# A nanobody against precorrin-2 dehydrogenase

A tryptophan on a helix, flanked by valine and methionine and ringed by polar side chains, marks this site on precorrin-2 dehydrogenase from Absicoccus porci. The binder is a nanobody of 119 residues. All structures, and all judgments of whether a mutation helps, harms or preserves binding, are computed rather than measured.

Target sequence, possibly a single domain: MSYFSLMIDLDQKQVLIIGGQKTALRKAHQLKQFGADIHIISETICDQLRSYPYEIRSVKPSDICSRYDLIIAATNQREVNAWIAQMCKQERILVNVVDDPALCTFIFPAILKQDDVIVGIS

Starting nanobody: EVQLVESGGGVVQPGGSLRLSCAASGSSFDFLRTAWYRQAPGKQRELVALIYYSGNTESADSVKGRFTISRVNAKDTVYLQMNSLRPEDTALYYCYMDRIAGGKVVAYWGQGTLVTVSS

Modelled complex:
Amino acid sequence: MSYFSLMIDLDQKQVLIIGGQKTALRKAHQLKQFGADIHIISETICDQLRSYPYEIRSVKPSDICSRYDLIIAATNQREVNAWIAQMCKQERILVNVVDDPALCTFIFPAILKQDDVIVGIS
Amino acid sequence: EVQLVESGGGVVQPGGSLRLSCAASGSSFDFLRTAWYRQAPGKQRELVALIYYSGNTESADSVKGRFTISRVNAKDTVYLQMNSLRPEDTALYYCYMDRIAGGKVVAYWGQGTLVTVSS
């Protein structure tokens, strides 16, 4: 499998983040800078994430649907993250699984943003 | 608690057919996948066929073209249609389902239904 670099316009794209702790917060902050509409589902959510639309509950299969352009699996349970990735594969939705690149279908580069200039480094 | 009940096992001659069914009791389902496994005497339990929440299916190579897994969308029931049965298909057949509960993957197994293929 080989990655190809693309620049995508995230303005108003629908992103689901499944997870409620430090890693989910970092991803949410990163994507919000580019205009993504972020929705959070997690059993527990840190205070900083509560400024986004959120639901406190377990993820379920019906959440993995085409209304989302991107899904981030950021739970601390490897089996749950793997399950999310498998569902995304079946629904043909791009997924990033935190700390498991084998399950990802897209990855985050290091981002440098200065005004209107954006540089991704991978 | 979810309980899985298999039925449809029995004794059949080579070349015959059986349909296994698995009913889940308890609550409404958001199962990720449902599957049939089998275990022949003295052997490890092996996957036979599975169906994902999406409806996509997979089957073991040894049963492709002969066994079909299906699900009725409005029911908590999964089926295994077994055609062109062979003596090597003799095994105890188990229903399997999993889902997310309490933030974890939770698996459920039936007690099994015996299929015997003998002349």

Numbering is sequential along each chain and follows no antibody scheme. In the starting model, CDR1 lies against target Trp83 and Met87, CDR2 meets target Pro61, Gln86, Met87 and Gln90, and CDR3 stretches from target Glu43 and Ser58 to Glu79, Val80 and Trp83. Each variant is built on the current lead and compared with it, beginning with this design.

## The CDR3 tip and CDR2 edge

Gly103→Asn changes a CDR3 residue whose backbone hydrogen-bonds to target Glu43 and Ser58. As far as binding the target goes, the mutation is predicted to be strongly detrimental. The variant has no reliable docked arrangement. The loop may need glycine's small size or backbone freedom to approach the target here.

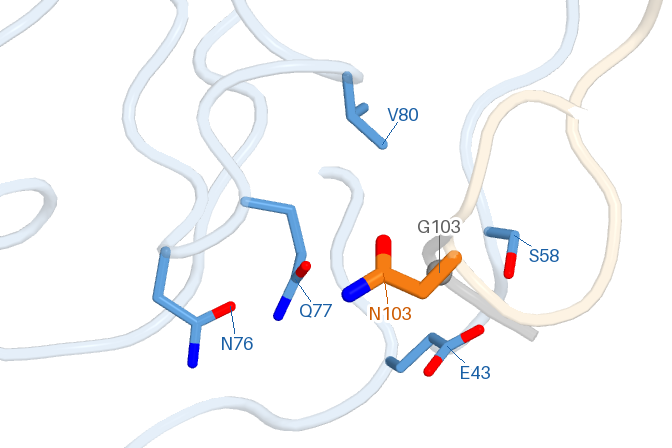
Gly103→Asn near target Glu43, Ser58 and Gln77, with the old residue in gray, the new side chain in orange and target residues in blue. In every panel, a dashed line is a polar contact in that particular model; only those that persist from model to model count as bonds in the text.

Ser54→Tyr + Gly103→Thr alters the same glycine along with a CDR2 serine that hydrogen-bonds to target Gln90. If you make both mutations, predicted binding goes down sharply. The model again cannot place the binder with confidence. Losing the glycine could be enough to explain this, so the effect of Tyr54 remains unknown.

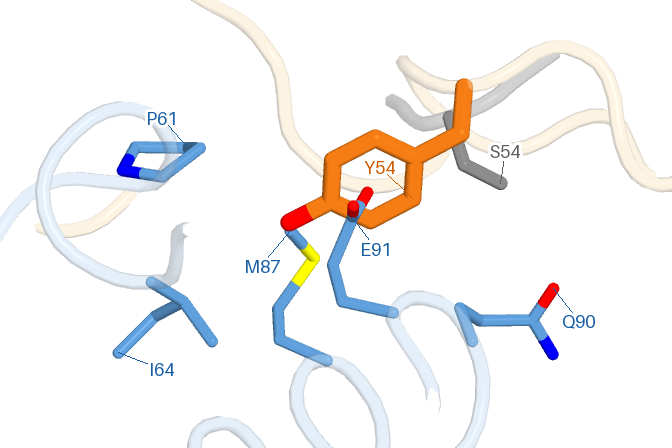
Ser54→Tyr, with the variant laid onto the earlier design's pose, near target Met87, Gln90 and Glu91.

## CDR1 and CDR2 around target Pro61 and Gln86

Phe31→Val shrinks a CDR1 residue that only grazes target Pro61. Due to this mutation, the modelled interaction is severely undermined, and no dependable complex emerges. So faint a contact does not explain the loss; the aromatic ring may instead support the shape of CDR1.

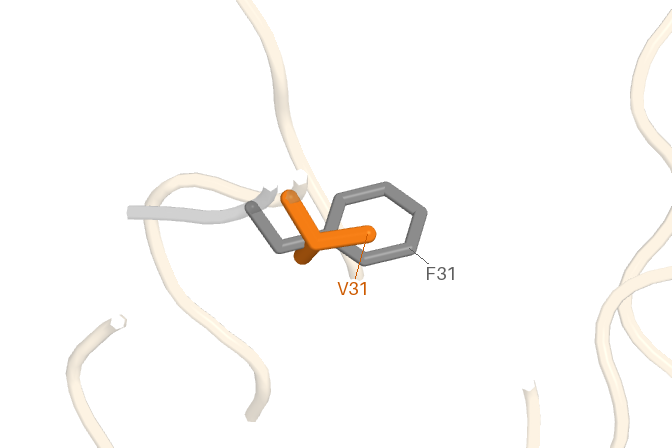
Phe31→Val, with no target residue close enough to be drawn.

Tyr52→Arg replaces a CDR2 ring that rests against target Gln86 and Gln90 and hydrogen-bonds to the former. For binding, the mutation is predicted to be about neutral, and it is not kept. Arg52 only brushes Gln86, and binder Asn56 loses its packing against Gln90, while the backbone of binder Gly102 gains a hydrogen bond to target Ser58. Either these changes offset each other or the tyrosine's contacts contribute little.

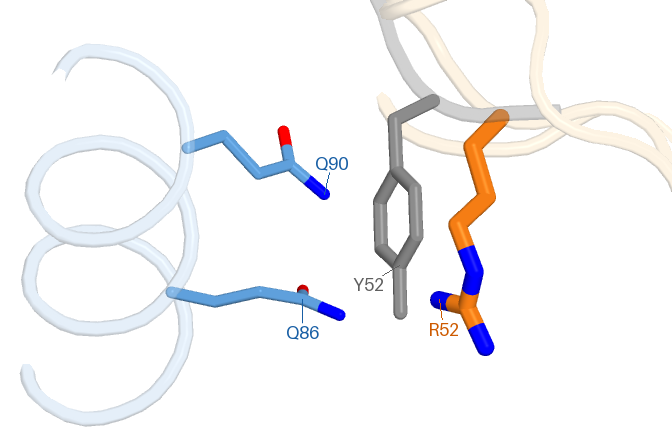
Tyr52→Arg beside target Gln86 and Gln90.

Leu32→Val + Tyr53→His changes a CDR1 leucine lying on target Trp83 and Met87 and a CDR2 tyrosine lying on target Pro61 and Met87. With this pair in the binder, computed binding falls steeply. No trustworthy pose remains. Both replacements are smaller and probably cover this nonpolar patch less well, though their effects cannot be separated.

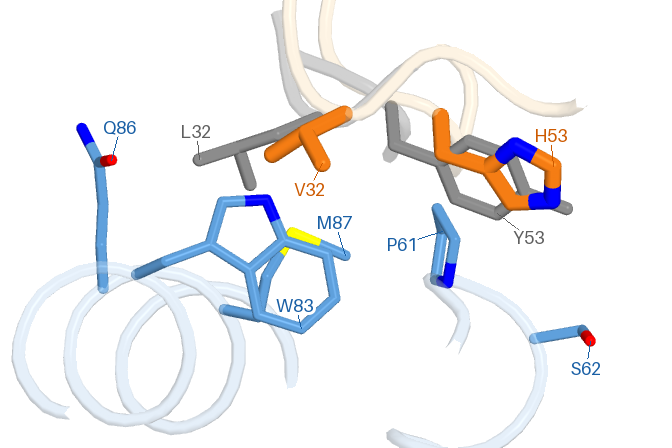
Leu32→Val + Tyr53→His near target Pro61, Trp83 and Met87.

Asp30→Glu lengthens a CDR1 side chain that just reaches target Lys60 and Pro61. Due to this mutation, the predicted interaction is reinforced, and the variant becomes the current lead. Glu30 lies against both residues and hydrogen-bonds to target Ser62, including its backbone. In CDR3, Ile100 adds contact with target Ser58 and Val59, and the Gly102 backbone bonds to Ser58. The extra methylene probably brings the same negative charge within reach of partners that aspartate misses.

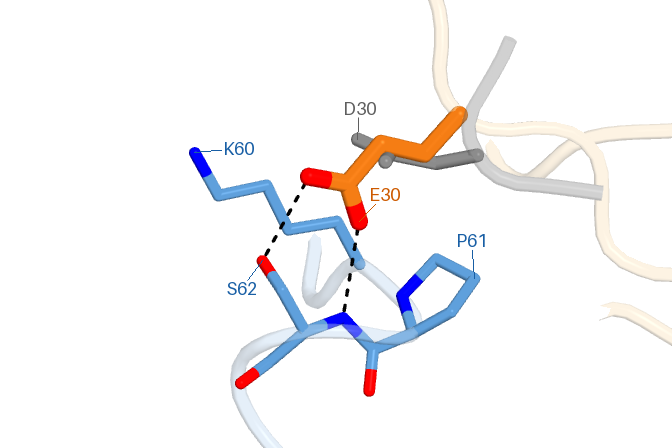
Asp30→Glu beside target Lys60, Pro61 and Ser62.

## CDR3 along target Glu79, Val80 and Trp83

Ala107→Arg puts a long, positive side chain at a CDR3 position with no consistent target contact. Where binding is concerned, the mutation is predicted to be beneficial, and it joins Glu30 in the current lead. Arg107 forms a salt bridge with target Glu79. Binder Leu32 also gains contact with target Gln86, and the binder's Gly102 backbone bonds to target Glu43. The likely benefit is a new charge pair that widens the interface.

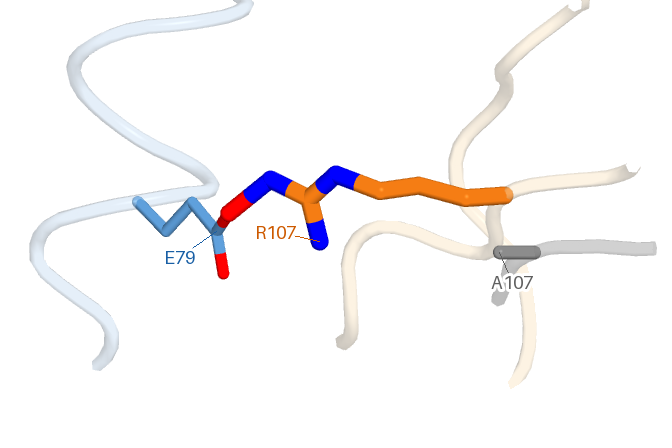
Ala107→Arg beside target Glu79.

Asp98→Tyr replaces a CDR3 aspartate that, in the current lead, hydrogen-bonds to target Trp83. If you make this mutation, expected binding drops a long way. The binder's placement becomes uncertain. A compact carboxylate suits the indole NH of tryptophan, and a bulky phenol probably cannot accept that bond from the same spot.

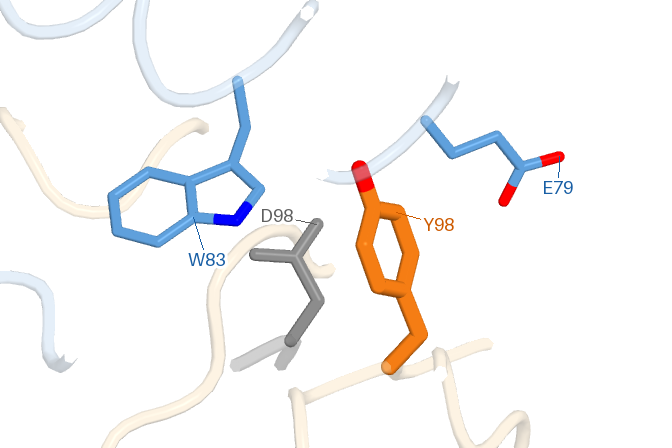
Asp98→Tyr near target Glu79 and Trp83.

Lys104→Leu + Val105→Asn changes two CDR3 neighbours: the lysine skims target Val80, while the valine nestles against target Glu79, Val80 and Trp83. Due to the pair, the computed interaction is greatly weakened. Leu104 meets target Gln77 and the binder's Gly103 backbone picks up a bond to target Ser58, but Asn105 retains only Glu79, and binder Leu32 loses target Gln86. Lost nonpolar contact at position 105 is a plausible cause, although this variant does not isolate it.

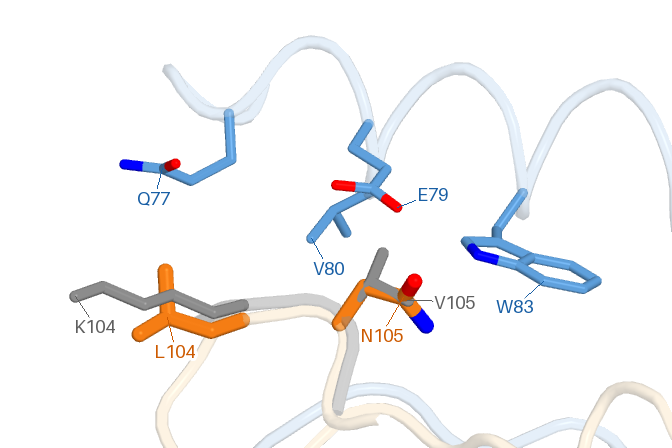
Lys104→Leu + Val105→Asn near target Gln77, Glu79, Val80 and Trp83.

Val105→Lys changes only that valine, with its contacts to target Glu79, Val80 and Trp83. In terms of binding, it is predicted to be highly detrimental. Lys105 touches just Glu79 and forms no salt bridge. The bond from binder Gly103 to target Ser58 appears here too, but binder Asp98 loses its bond to Trp83, and binder Tyr53 and Asn56 stop packing against target Met87 and Gln90, respectively. Despite the nearby acid, this position seems to need a compact hydrophobic group.

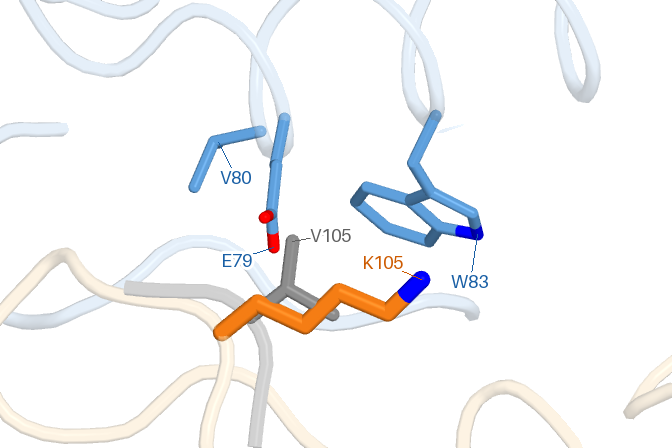
Val105→Lys beside target Glu79, Val80 and Trp83.

Asp98→Phe exchanges the binder's hydrogen-bond partner for target Trp83 for a nonpolar ring. Make this exchange, and predicted binding goes far down, leaving no convincing bound structure. Phenylalanine cannot replace the hydrogen bond. Taken with the tyrosine result, this suggests that a small acceptor suits the position better than an aromatic neighbour for the tryptophan.

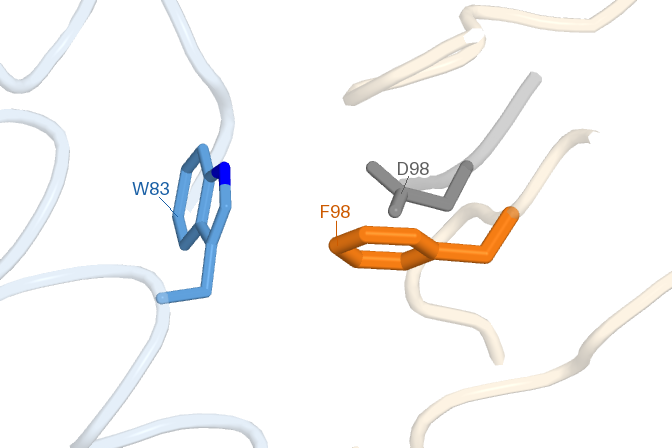
Asp98→Phe beside target Trp83.

## CDR1 and its neighbouring loops

Phe31→Tyr adds a hydroxyl to the CDR1 ring that lightly touches target Pro61. The modelled interaction is essentially undisturbed, and the current lead keeps Phe31. Tyr31 makes the same marginal contact, while binder Asn56 loses its packing against target Gln90. Tolerance of tyrosine but not valine fits the idea that the ring supports the loop.

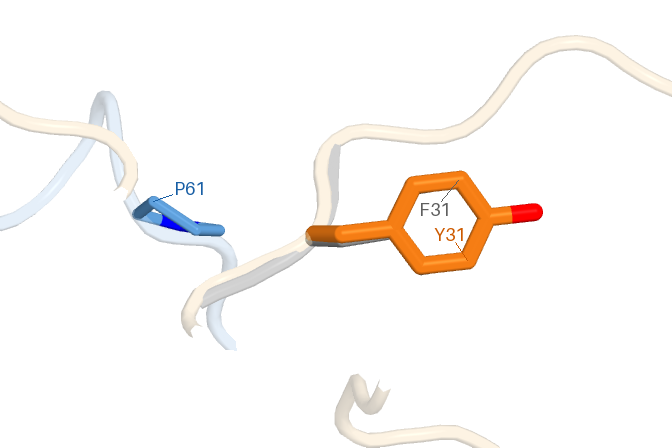
Phe31→Tyr near target Pro61.

Glu30→Leu + Val105→His replaces the glutamate that engages target Lys60, Pro61 and Ser62 and the valine seated on target Glu79, Val80 and Trp83. As far as binding goes, the combination is predicted to be very harmful. The model settles on no reliable complex. Leucine cannot make glutamate's side-chain hydrogen bonds, and histidine is larger and more polar than valine, so either or both could be responsible.

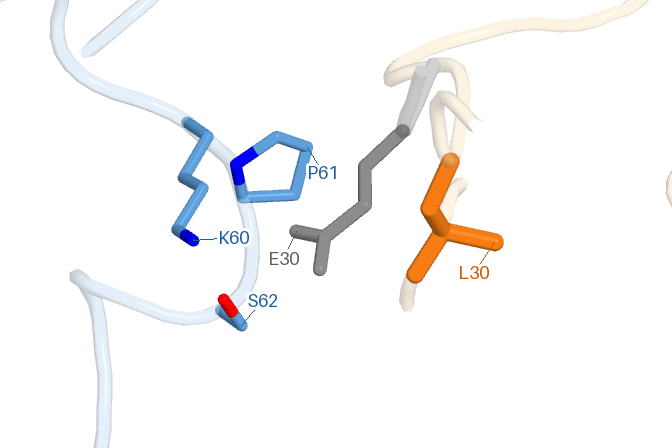
Glu30→Leu, with the variant laid onto the earlier design's pose, near target Lys60, Pro61 and Ser62.

Leu32→Tyr + Tyr52→His changes the leucine covering target Trp83, Gln86 and Met87 and the tyrosine against target Gln86 and Gln90. If you make both, computed binding declines steeply. Tyr32 keeps only Trp83, and His52 contacts and hydrogen-bonds to Gln90. Binder Asn56 loses its hold on Gln90 and binder Asp98 its bond to Trp83, although the binder's Gly103 backbone bonds to target Ser58. Since position 52 tolerates arginine, suspicion falls on Tyr32, but histidine may also contribute.

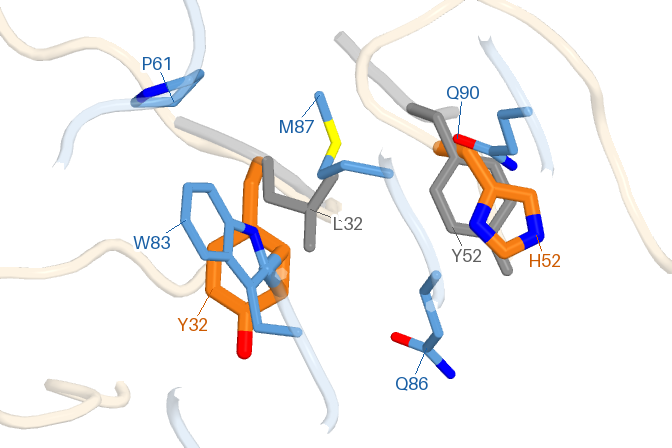
Leu32→Tyr + Tyr52→His near target Trp83, Gln86, Met87 and Gln90.

Phe31→Tyr + Leu32→Phe alters the ring at the fringe of target Pro61 and the leucine on target Trp83, Gln86 and Met87. Due to these mutations, the predicted interaction is strengthened, and both enter the current lead. Phe32 keeps the leucine's partners and adds target Gln90. Tyr31 still only grazes Pro61, and binder Tyr53 loses Met87. Because Phe31→Tyr alone is about neutral, Phe32 probably supplies the gain by spreading a broader nonpolar face over the helix, without the hydroxyl that Tyr32 would have to accommodate.

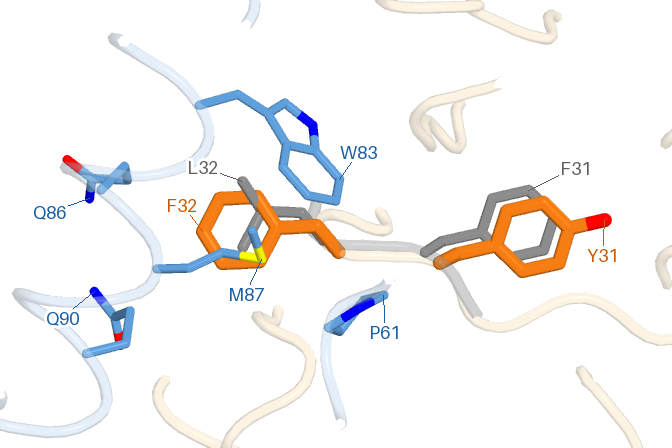
Phe31→Tyr + Leu32→Phe near target Pro61, Trp83, Gln86, Met87 and Gln90.

## The CDR3 turn at target Ser58

Gly102→Ile adds a branched side chain where the CDR3 backbone hydrogen-bonds to target Ser58. For binding, the mutation is predicted to be strongly detrimental, and it is dropped. No credible docking remains. As at binder position 103, a side chain may crowd the target or prevent a turn that glycine allows.

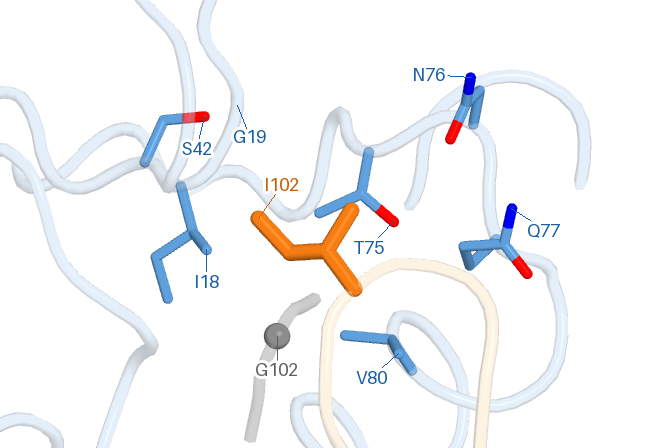
Gly102→Ile, with the variant laid onto the earlier design's pose, near target Ser42, Thr75, Asn76, Gln77 and Val80.

## The whole interface

The best design overall carries Asp30→Glu + Phe31→Tyr + Leu32→Phe + Ala107→Arg. It is predicted to bind far better than the starting nanobody, and its interface is modelled with confidence.

Final nanobody: EVQLVESGGGVVQPGGSLRLSCAASGSSFEYFRTAWYRQAPGKQRELVALIYYSGNTESADSVKGRFTISRVNAKDTVYLQMNSLRPEDTALYYCYMDRIAGGKVVRYWGQGTLVTVSS

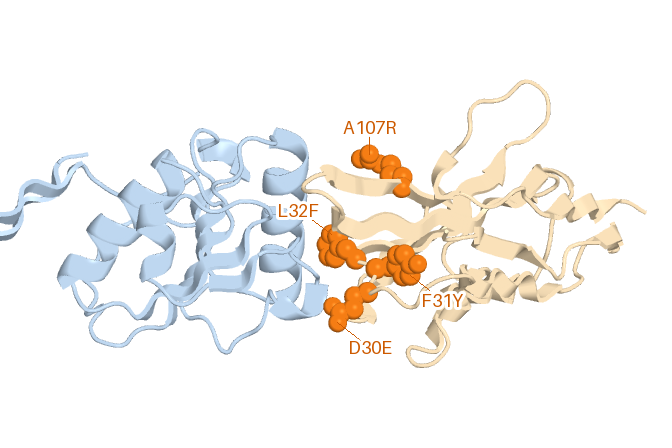
The final complex, with the target in pale blue, the binder in pale orange and the side chains that differ from the start as orange spheres.

The predictions favor nonpolar cover over target Val80, Trp83 and Met87, supplied by binder Phe32, Ile100 and a compact Val105, with the small acceptor Asp98 bonding to the tryptophan. At the edges they favor charged side chains long enough to reach their partners: binder Glu30 for target Lys60 through Ser62, and binder Arg107 for target Glu79. In CDR2, Tyr53 rests on target Pro61 and Ser62, while Tyr52, Ser54 and Asn56 share the hydrogen bonding to target Gln86 and Gln90, though position 52 also accepts arginine.

They also favor keeping an aromatic ring at binder position 31 and glycines at 102 and 103, where the backbone itself meets the target loops. The binder changes to avoid are side chains on those glycines, aromatic rings at 98 and polar or charged residues at 105. Valine and tyrosine at 32 also look unfavorable, although that evidence comes only from paired mutations.